Nanobody design against a tetrahydromethanopterin synthesis protein

Target, a tetrahydromethanopterin synthesis protein from Pseudomonadota (possibly one domain of it): MPLIHECVVTTLSPEGRPHIAPLGLIEEHGFWIAAPFRPSSTLFNLTHNPKATASFTDDARIFAGLVAGQRNWPLTDIEGWPAPRLSAALAHAELIVARVEEHELRPRFFCRVRRIESHRAFLGMNRARAAVLEAAILATRLDMLPREKIESELAYLQIAIDKTAGDAEREAWNMVMEKIDAYKERAEKCASR

Starting nanobody: EVQLVESGGGLVQAGGSLRLSCAASGSNSRSFIYRWYRQAPGKQRELVASISRYGSTGYVDSVKGRFTISRDNAENTLYLQMNSLKPEDTAVYYCWDFDLGGEPQSYWGQGTQVTVSS

Folding the sequences together gives this model.
């Protein structure tokens, strides 16, 4: 199984409007592969603009916020490159589409990495940030798993929050929990009809 | 190497129509994205329309509903149907290709003049 970089990818509309989304970039044979689902803004943008930016951040609030529908995160322009990075990025990678493999649901965009630049130090792993990332992933798959399994996974992840979270990590956790609670509420309404 | 040649420009009265064509040549051309740009006198070149190899399209607001971009992948040809033309549409129109046939890179056509008279 190839390595996957969990990052935030900036793509551009044909007019140059940025859109950011969380995306796992698959590292295979010297390419970083973006495989957005059909339909998505990321897919539309990549079919109309071949240059993108991957941002690597340790700020769990950005991942949690994006899953919860908040897209207004500060962006910083990159000199000589059209797609901005997250201002919070520890590092960024500049991506150019070089090849596309067709797929009904998830076309694969093979990107060359033009340049990687670091901006701030990585100060080490934090279990609460990892737990928020895992919870955010669960929040995108709520219709694929039994409720009991989701709640069991979240109970385990809560331990990392309780033991190692600062204020930012707790804020991020709460954003994800609000999304999960909203899903449960909608599911109960649909089941009672 | 990809070479792009525009045609179909000319003088037309307001409310009229023109169809621009752009022929792409090169034995290894594999267009990923086609676009039309335009540049009016004294202004910067601006996007008009974009079409992916899947046929999805994008337009700037000022031309939506009036212009239609299309492509013929078998003939390596890009089109722009321009209807309900306005004097503000007067510009040199350029086709643009982002091509994957060799190193990923863009190519520009030479441009074709469109003049819309009142």
């Amino acid at each position: 199984m190839p390595l996957i970089h969990e990052c935030v990818v900036t793509t551009l509309s044909p007019e140059g409007r940025p859109h950011i989304a969380p995306l796992g970039l698959i590292e295979e044979h010297g390419f970083w592969i973006a495989a957005p689902f059909r339909p998505s803004s990321t897919l539309f943008n990549l079919t109309h603009n071949p240059k993108a930016t991957a941002s690597f951040t340790d700020d769990a609030r950005i991942f949690a916020g994006l899953v919860a529908g908040q897209r207004n995160w500060p962006l910083t322009d990159i000199e000589g490159w059209p797609a901005p990075r997250l201002s919070a990025a520890l590092a960024h990678a500049e991506l150019i589409v070089a090849r596309v493999e067709e797929h009904e649901l998830r076309p694969r965009f093979f990107c060359r990495v033009r340049r990687i630049e670091s901006h701030r130090a990585f100060l080490g792993m934090n279990r609460a940030r990892a737990a928020v990332l895992e919870a955010a992933i669960l929040a995108t798959r709520l219709d694929m798993l039994p409720r009991e399994k989701i709640e069991s996974e979240l109970a385990y992840l809560q331990i990392a929050i309780d033991k190692t979270a600062g204020d930012a990590e707790r804020e991020a956790w709460n954003m994800v929990m609000e999304k999960i609670d909203a899903y449960k509420e909608r599911a109960e309404k649909c089941a009672s009809r | 190497e990809v070479q792009l040649v525009e045609s179909g420009g000319g003088l037309v009265q307001a409310g009229g129509s023109l169809r621009l064509s752009c022929a792409a040549s090169g034995s290894n051309s594999r267009s990923f994205i086609y676009r039309w740009y335009r540049q009016a006198p004294g202004k910067q070149r601006e996007l008009v329309a974009s079409i992916s190899r899947y046929g999805s399209t994008g337009y700037v607001d000022s031309v939506k509903g009036r212009f239609t971009i299309s492509r013929d992948n078998a003939e390596n040809t890009l089109y722009l149907q321009m209807n309900s033309l306005k004097p503000e549409d007067t510009a040199v129109y350029y086709c643009w290709d982002f091509d994957l046939g060799g190193e990923p890179q863009s190519y520009w056509g030479q441009g074709t003049q469109v003049t819309v008279s009142s």

The target site includes helix residues F44 and L46 to H48, strand residues I96 to V100, F109 and R112, and loop residues P14, E15, N49, P50 and E102. Numbering runs sequentially along each chain, without an antibody scheme. All structures and binding outcomes here are computed, not measured. Each candidate is compared with the parent, the best design up to that point.

1. How does the binder fare with G55D+S56E in CDR2? Result: it ranks far worse, with no reliable pose. The parent's G55 has no steady contact, while S56 hydrogen-bonds to target H48. Disturbed bonding, added negative charge or the loss of a flexible glycine could each be responsible.

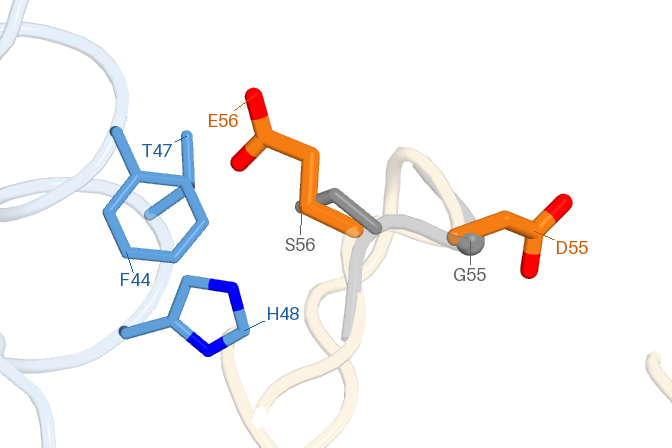
G55D+S56E laid onto the parent's pose near target F44, T47 and H48, with old side chains gray, new ones orange and target residues blue. These views use one predicted model apiece and draw its polar contacts as dashes; some don't hold up in repeat predictions, and the text doesn't count them.

2. What does F32L do in CDR1? Result: the candidate ranks far worse and cannot be placed confidently. Binder F32 rests on target V97, V100 and F109. Leucine is also hydrophobic, but probably cannot fill this patch as a flat ring does.

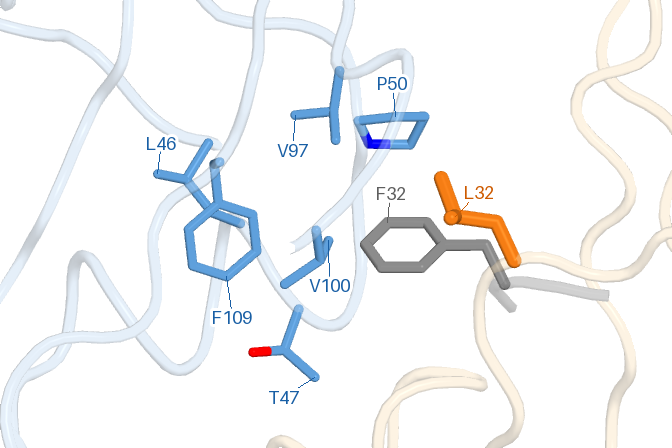
F32L beside target L46, T47, P50, V97, V100 and F109.

3. What follows from I33L+R35S, both in CDR1? Result: a far worse ranking, and an uncertain pose. Binder I33 lies against target T47 through P50, and R35 hydrogen-bonds to the H48 backbone. Leucine branches differently and serine has much less reach, but their effects cannot be separated.

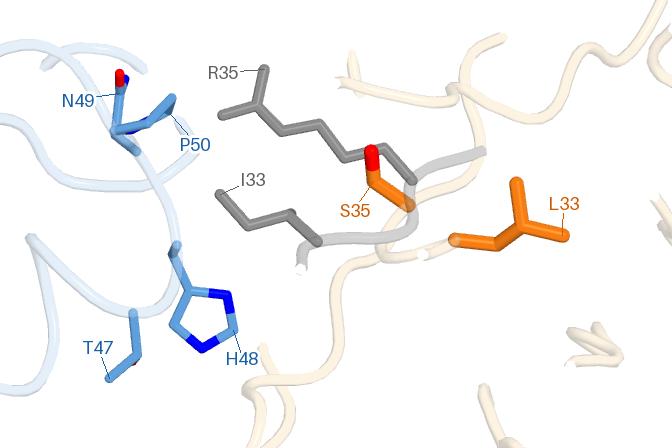
I33L+R35S on the parent's pose, with target T47, H48, N49 and P50.

4. How does T57L in CDR2 compare? Result: it ranks far worse, without a dependable pose. Binder T57 only grazes target F44 and H48, so its contacts do not explain the drop. Threonine may help shape the loop.

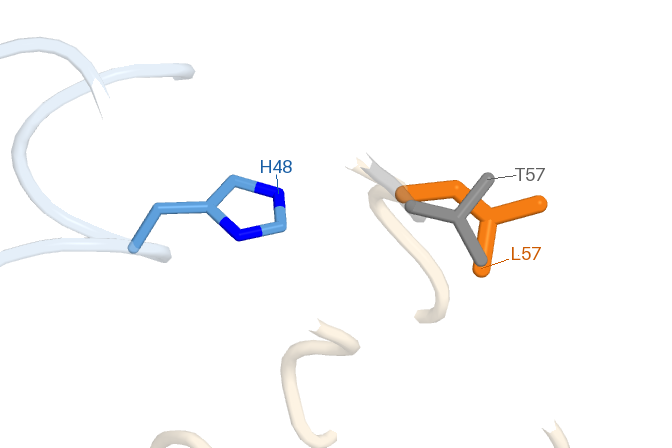
T57L on the parent's pose, near target H48.

5. What happens with E103D in CDR3? Result: the ranking is far worse, and no trustworthy pose emerges. Binder E103 forms a salt bridge with target R112. Aspartate keeps the charge but is one carbon shorter, suggesting that reach matters.

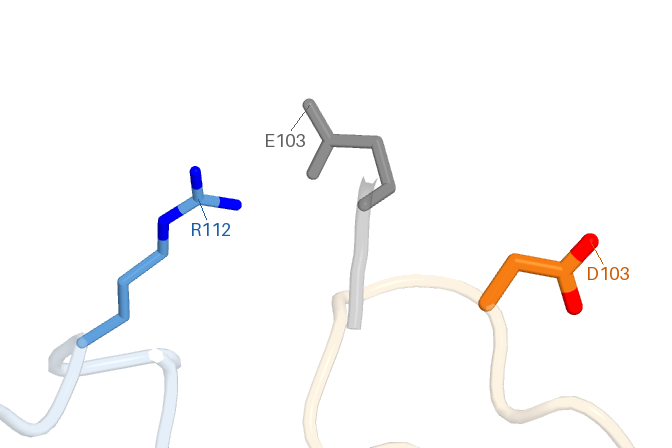
E103D on the parent's pose, with target R112.

6. Where does R53L in CDR2 leave the design? Result: it ranks far worse, its placement unresolved. Binder R53 pairs with the negative charge of target E102. Leucine cannot form that salt bridge and may be a poor neighbor for a carboxylate.

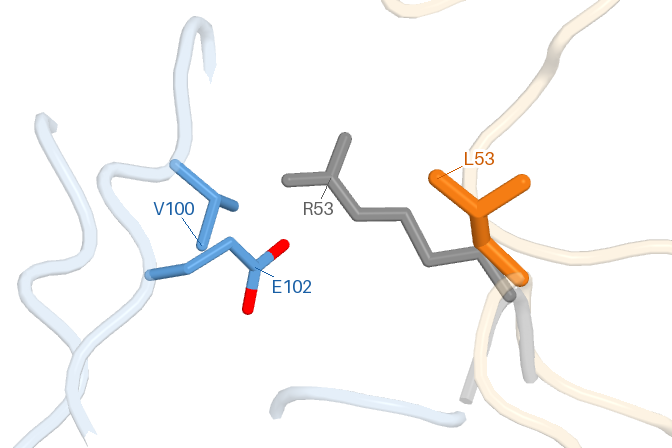
R53L on the parent's pose, with target V100 and E102.

7. What is the effect of S50N in CDR2? Result: this candidate ranks far worse and lacks a convincing pose. Binder S50 sits against target P14 and hydrogen-bonds to H48. Asparagine can also make hydrogen bonds, so its extra bulk is a plausible cause.

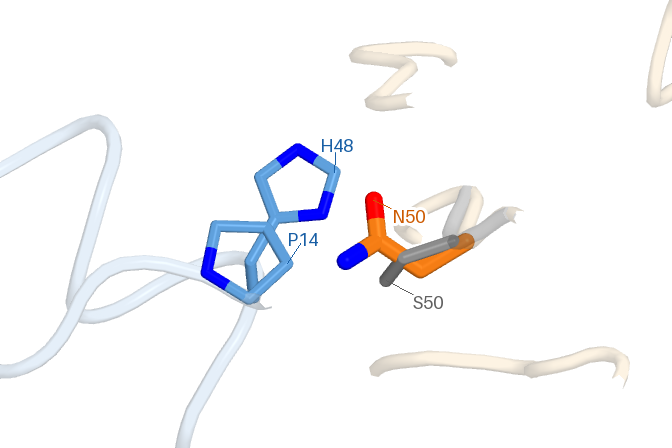
S50N on the parent's pose, with target P14 and H48.

8. How does F32W+S50I, spanning CDR1 and CDR2, perform? Result: it ranks far worse, with no settled pose. Tryptophan enlarges the ring facing target V97, V100 and F109, while isoleucine replaces the hydroxyl bonded to H48 with hydrophobic bulk. Either could crowd the interface.

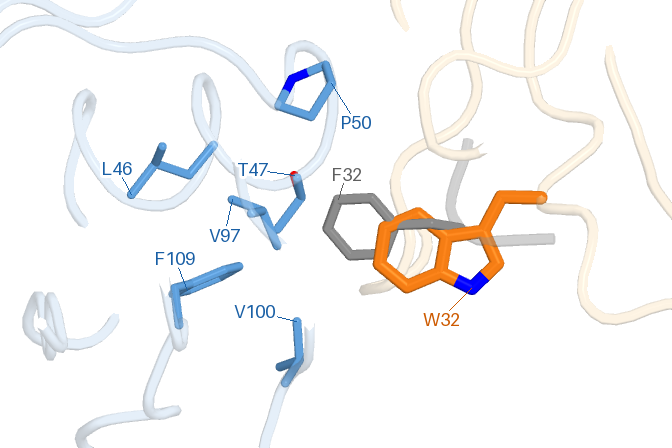
F32W on the parent's pose, with target L46, T47, P50, V97, V100 and F109.

9. What does G58A do in CDR2? Result: it ranks better and becomes the parent. Glycine only brushes target H48, whereas alanine lightly touches P14 and F44 too. Binder F32 gains contact with target P50, and binder Y54 with target V100, although the salt bridge from R53 to target E102 is lost. The methyl group may fill a small gap or steady the backbone.

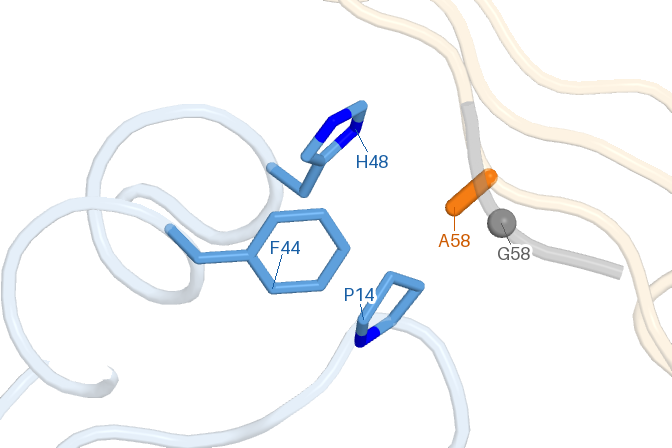
G58A beside target P14, F44 and H48.

10. How does S56E in CDR2 fare as a single replacement? Result: the candidate ranks worse. Serine's hydrogen bonds to target H48 give way to glancing contacts with F44, T47 and H48, which may explain the decline. The milder drop than in candidate 1 suggests that G55D contributed there, though the parents differ.

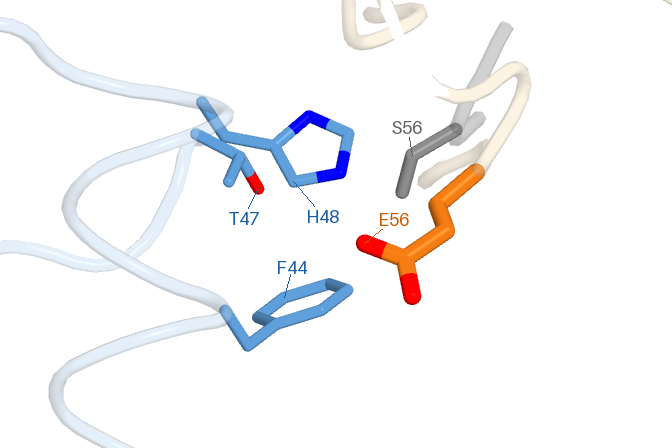
S56E beside target F44, T47 and H48.

11. What comes of S52N in CDR2? Result: a better ranking, making this the new parent. Serine simply lies against target T47. Asparagine packs against both T47 and H48 and hydrogen-bonds to each, including the T47 backbone. Its amide, both donor and acceptor, seems to suit this polar helix end. The gain comes despite binder S50 losing its bond to H48, and binder L47 and Y54 losing contact with target E15 and V100, respectively.

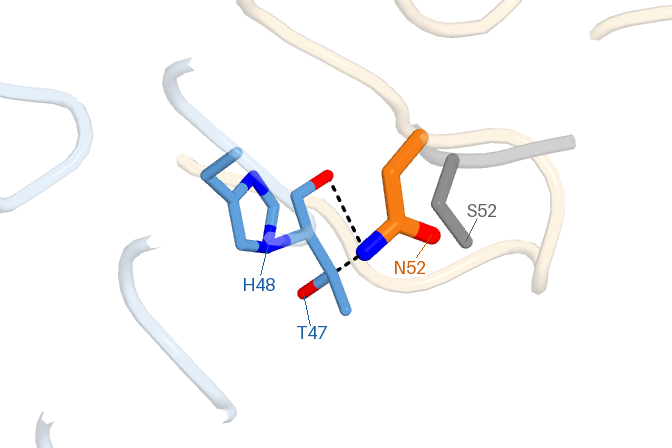
S52N beside target T47 and H48.

12. What does Y59I do in CDR2? Result: the ranking is about level, so the parent stays. Both side chains only skim target E15, consistent with a peripheral position.

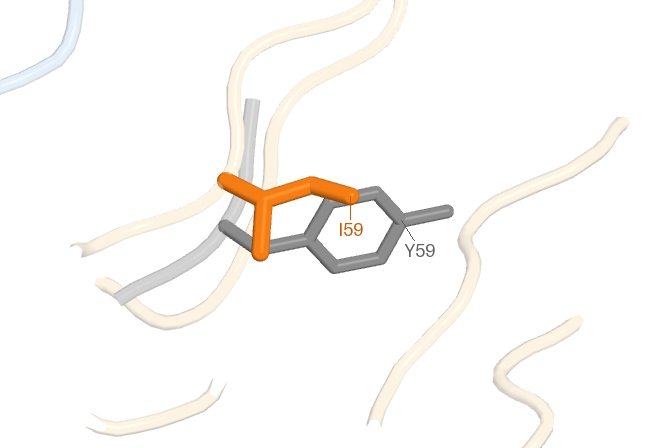
Y59I, with no target residue close enough to draw.

13. How does R35Y in CDR1 compare? Result: it ranks far worse and has no reliable pose. Binder R35 now hydrogen-bonds to target N49 as well as the H48 backbone. A rigid tyrosine probably cannot imitate arginine's flexible reach and multiple donors, a loss that could also account for candidate 3.

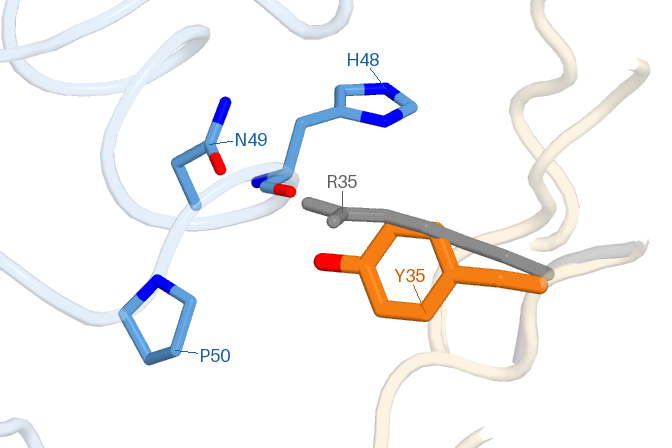
R35Y on the parent's pose, with target H48, N49 and P50.

14. What happens with P104N in CDR3? Result: the design ranks worse. Proline nestles against target I96, A98 and R112. Asparagine keeps the first two contacts and hydrogen-bonds to R112, while binder L100 picks up target V97. These contacts do not explain the decline; proline's rigidity may help hold the loop.

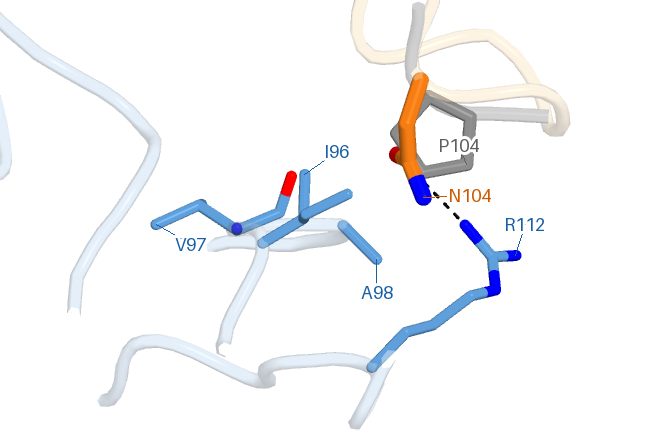
P104N beside target I96, V97, A98 and R112.

15. What follows from F98S in CDR3? Result: the candidate ranks far worse, with its pose in doubt. Binder F98 covers target P50 and I96. Small, polar serine would likely leave that nonpolar surface uncovered.

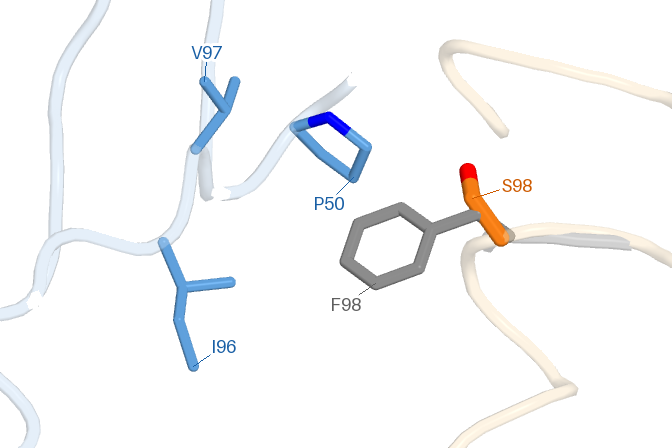
F98S on the parent's pose, with target P50, I96 and V97.

16. How does I33V+S56E, across CDR1 and CDR2, perform? Result: it ranks far better, and both replacements are kept. Isoleucine touches target H48, N49 and P50, while the smaller valine touches only H48. Glutamate packs against target F44 and hydrogen-bonds to H48 through a backbone atom, where serine also bonded to H48. Binder F32 gains target L46 and F109, and S50 regains its bond to H48, though N52 loses its bond to the T47 backbone. Valine may let the surfaces settle together differently. However, S56E alone ranks worse on a parent lacking N52, and I33V is never tried alone, so neither can take sole credit.

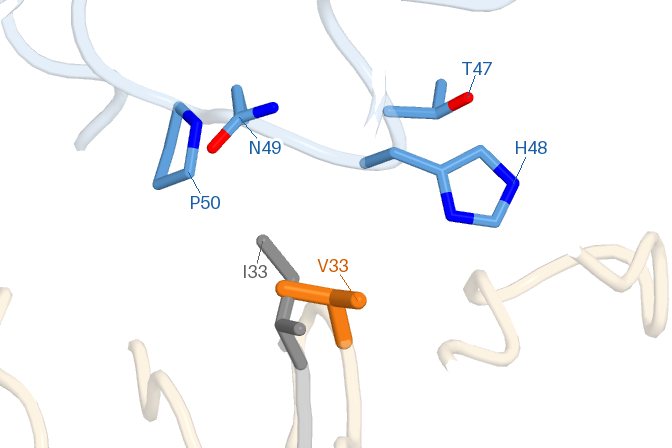
I33V beside target T47, H48, N49 and P50.

Candidate 16 is the best overall. It carries I33V+S52N+S56E+G58A, ranks far better than the start and has a confidently predicted interface, in which binder R53 again pairs with target E102.

Final nanobody: EVQLVESGGGLVQAGGSLRLSCAASGSNSRSFVYRWYRQAPGKQRELVASINRYGETAYVDSVKGRFTISRDNAENTLYLQMNSLKPEDTAVYYCWDFDLGGEPQSYWGQGTQVTVSS

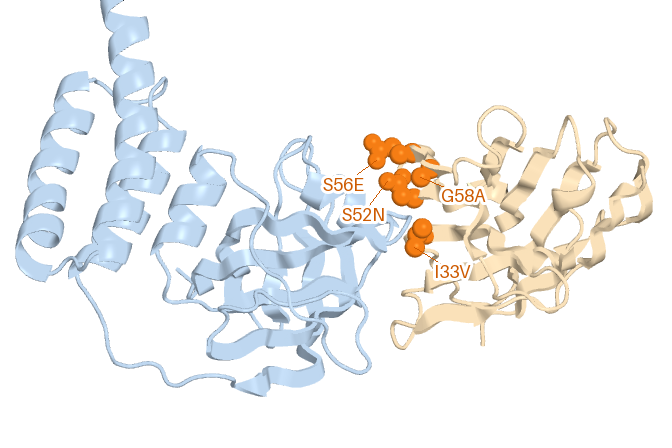
The final complex, with the target pale blue, the binder pale orange and side chains that differ from the start as orange spheres.

The predictions favor a binder that surrounds target T47, H48 and N49 with hydrogen-bonding partners: long R35, small S50 and the amide of N52. Nearby, they favor compact A58 against target P14, and V33 together with E56. The target's hydrophobic patches suit phenylalanine, with binder F32 over L46, V97, V100 and F109, and binder F98 over P50 and I96. Long, oppositely charged side chains complete the interface, binder R53 meeting target E102 and binder E103 meeting target R112.

The same predictions favor keeping binder T57 and P104 and, less certainly, G55, while position 59 tolerates isoleucine. They argue against shrinking either phenylalanine, enlarging S50, replacing R35 or R53, or shortening E103, even when the replacement looks chemically conservative.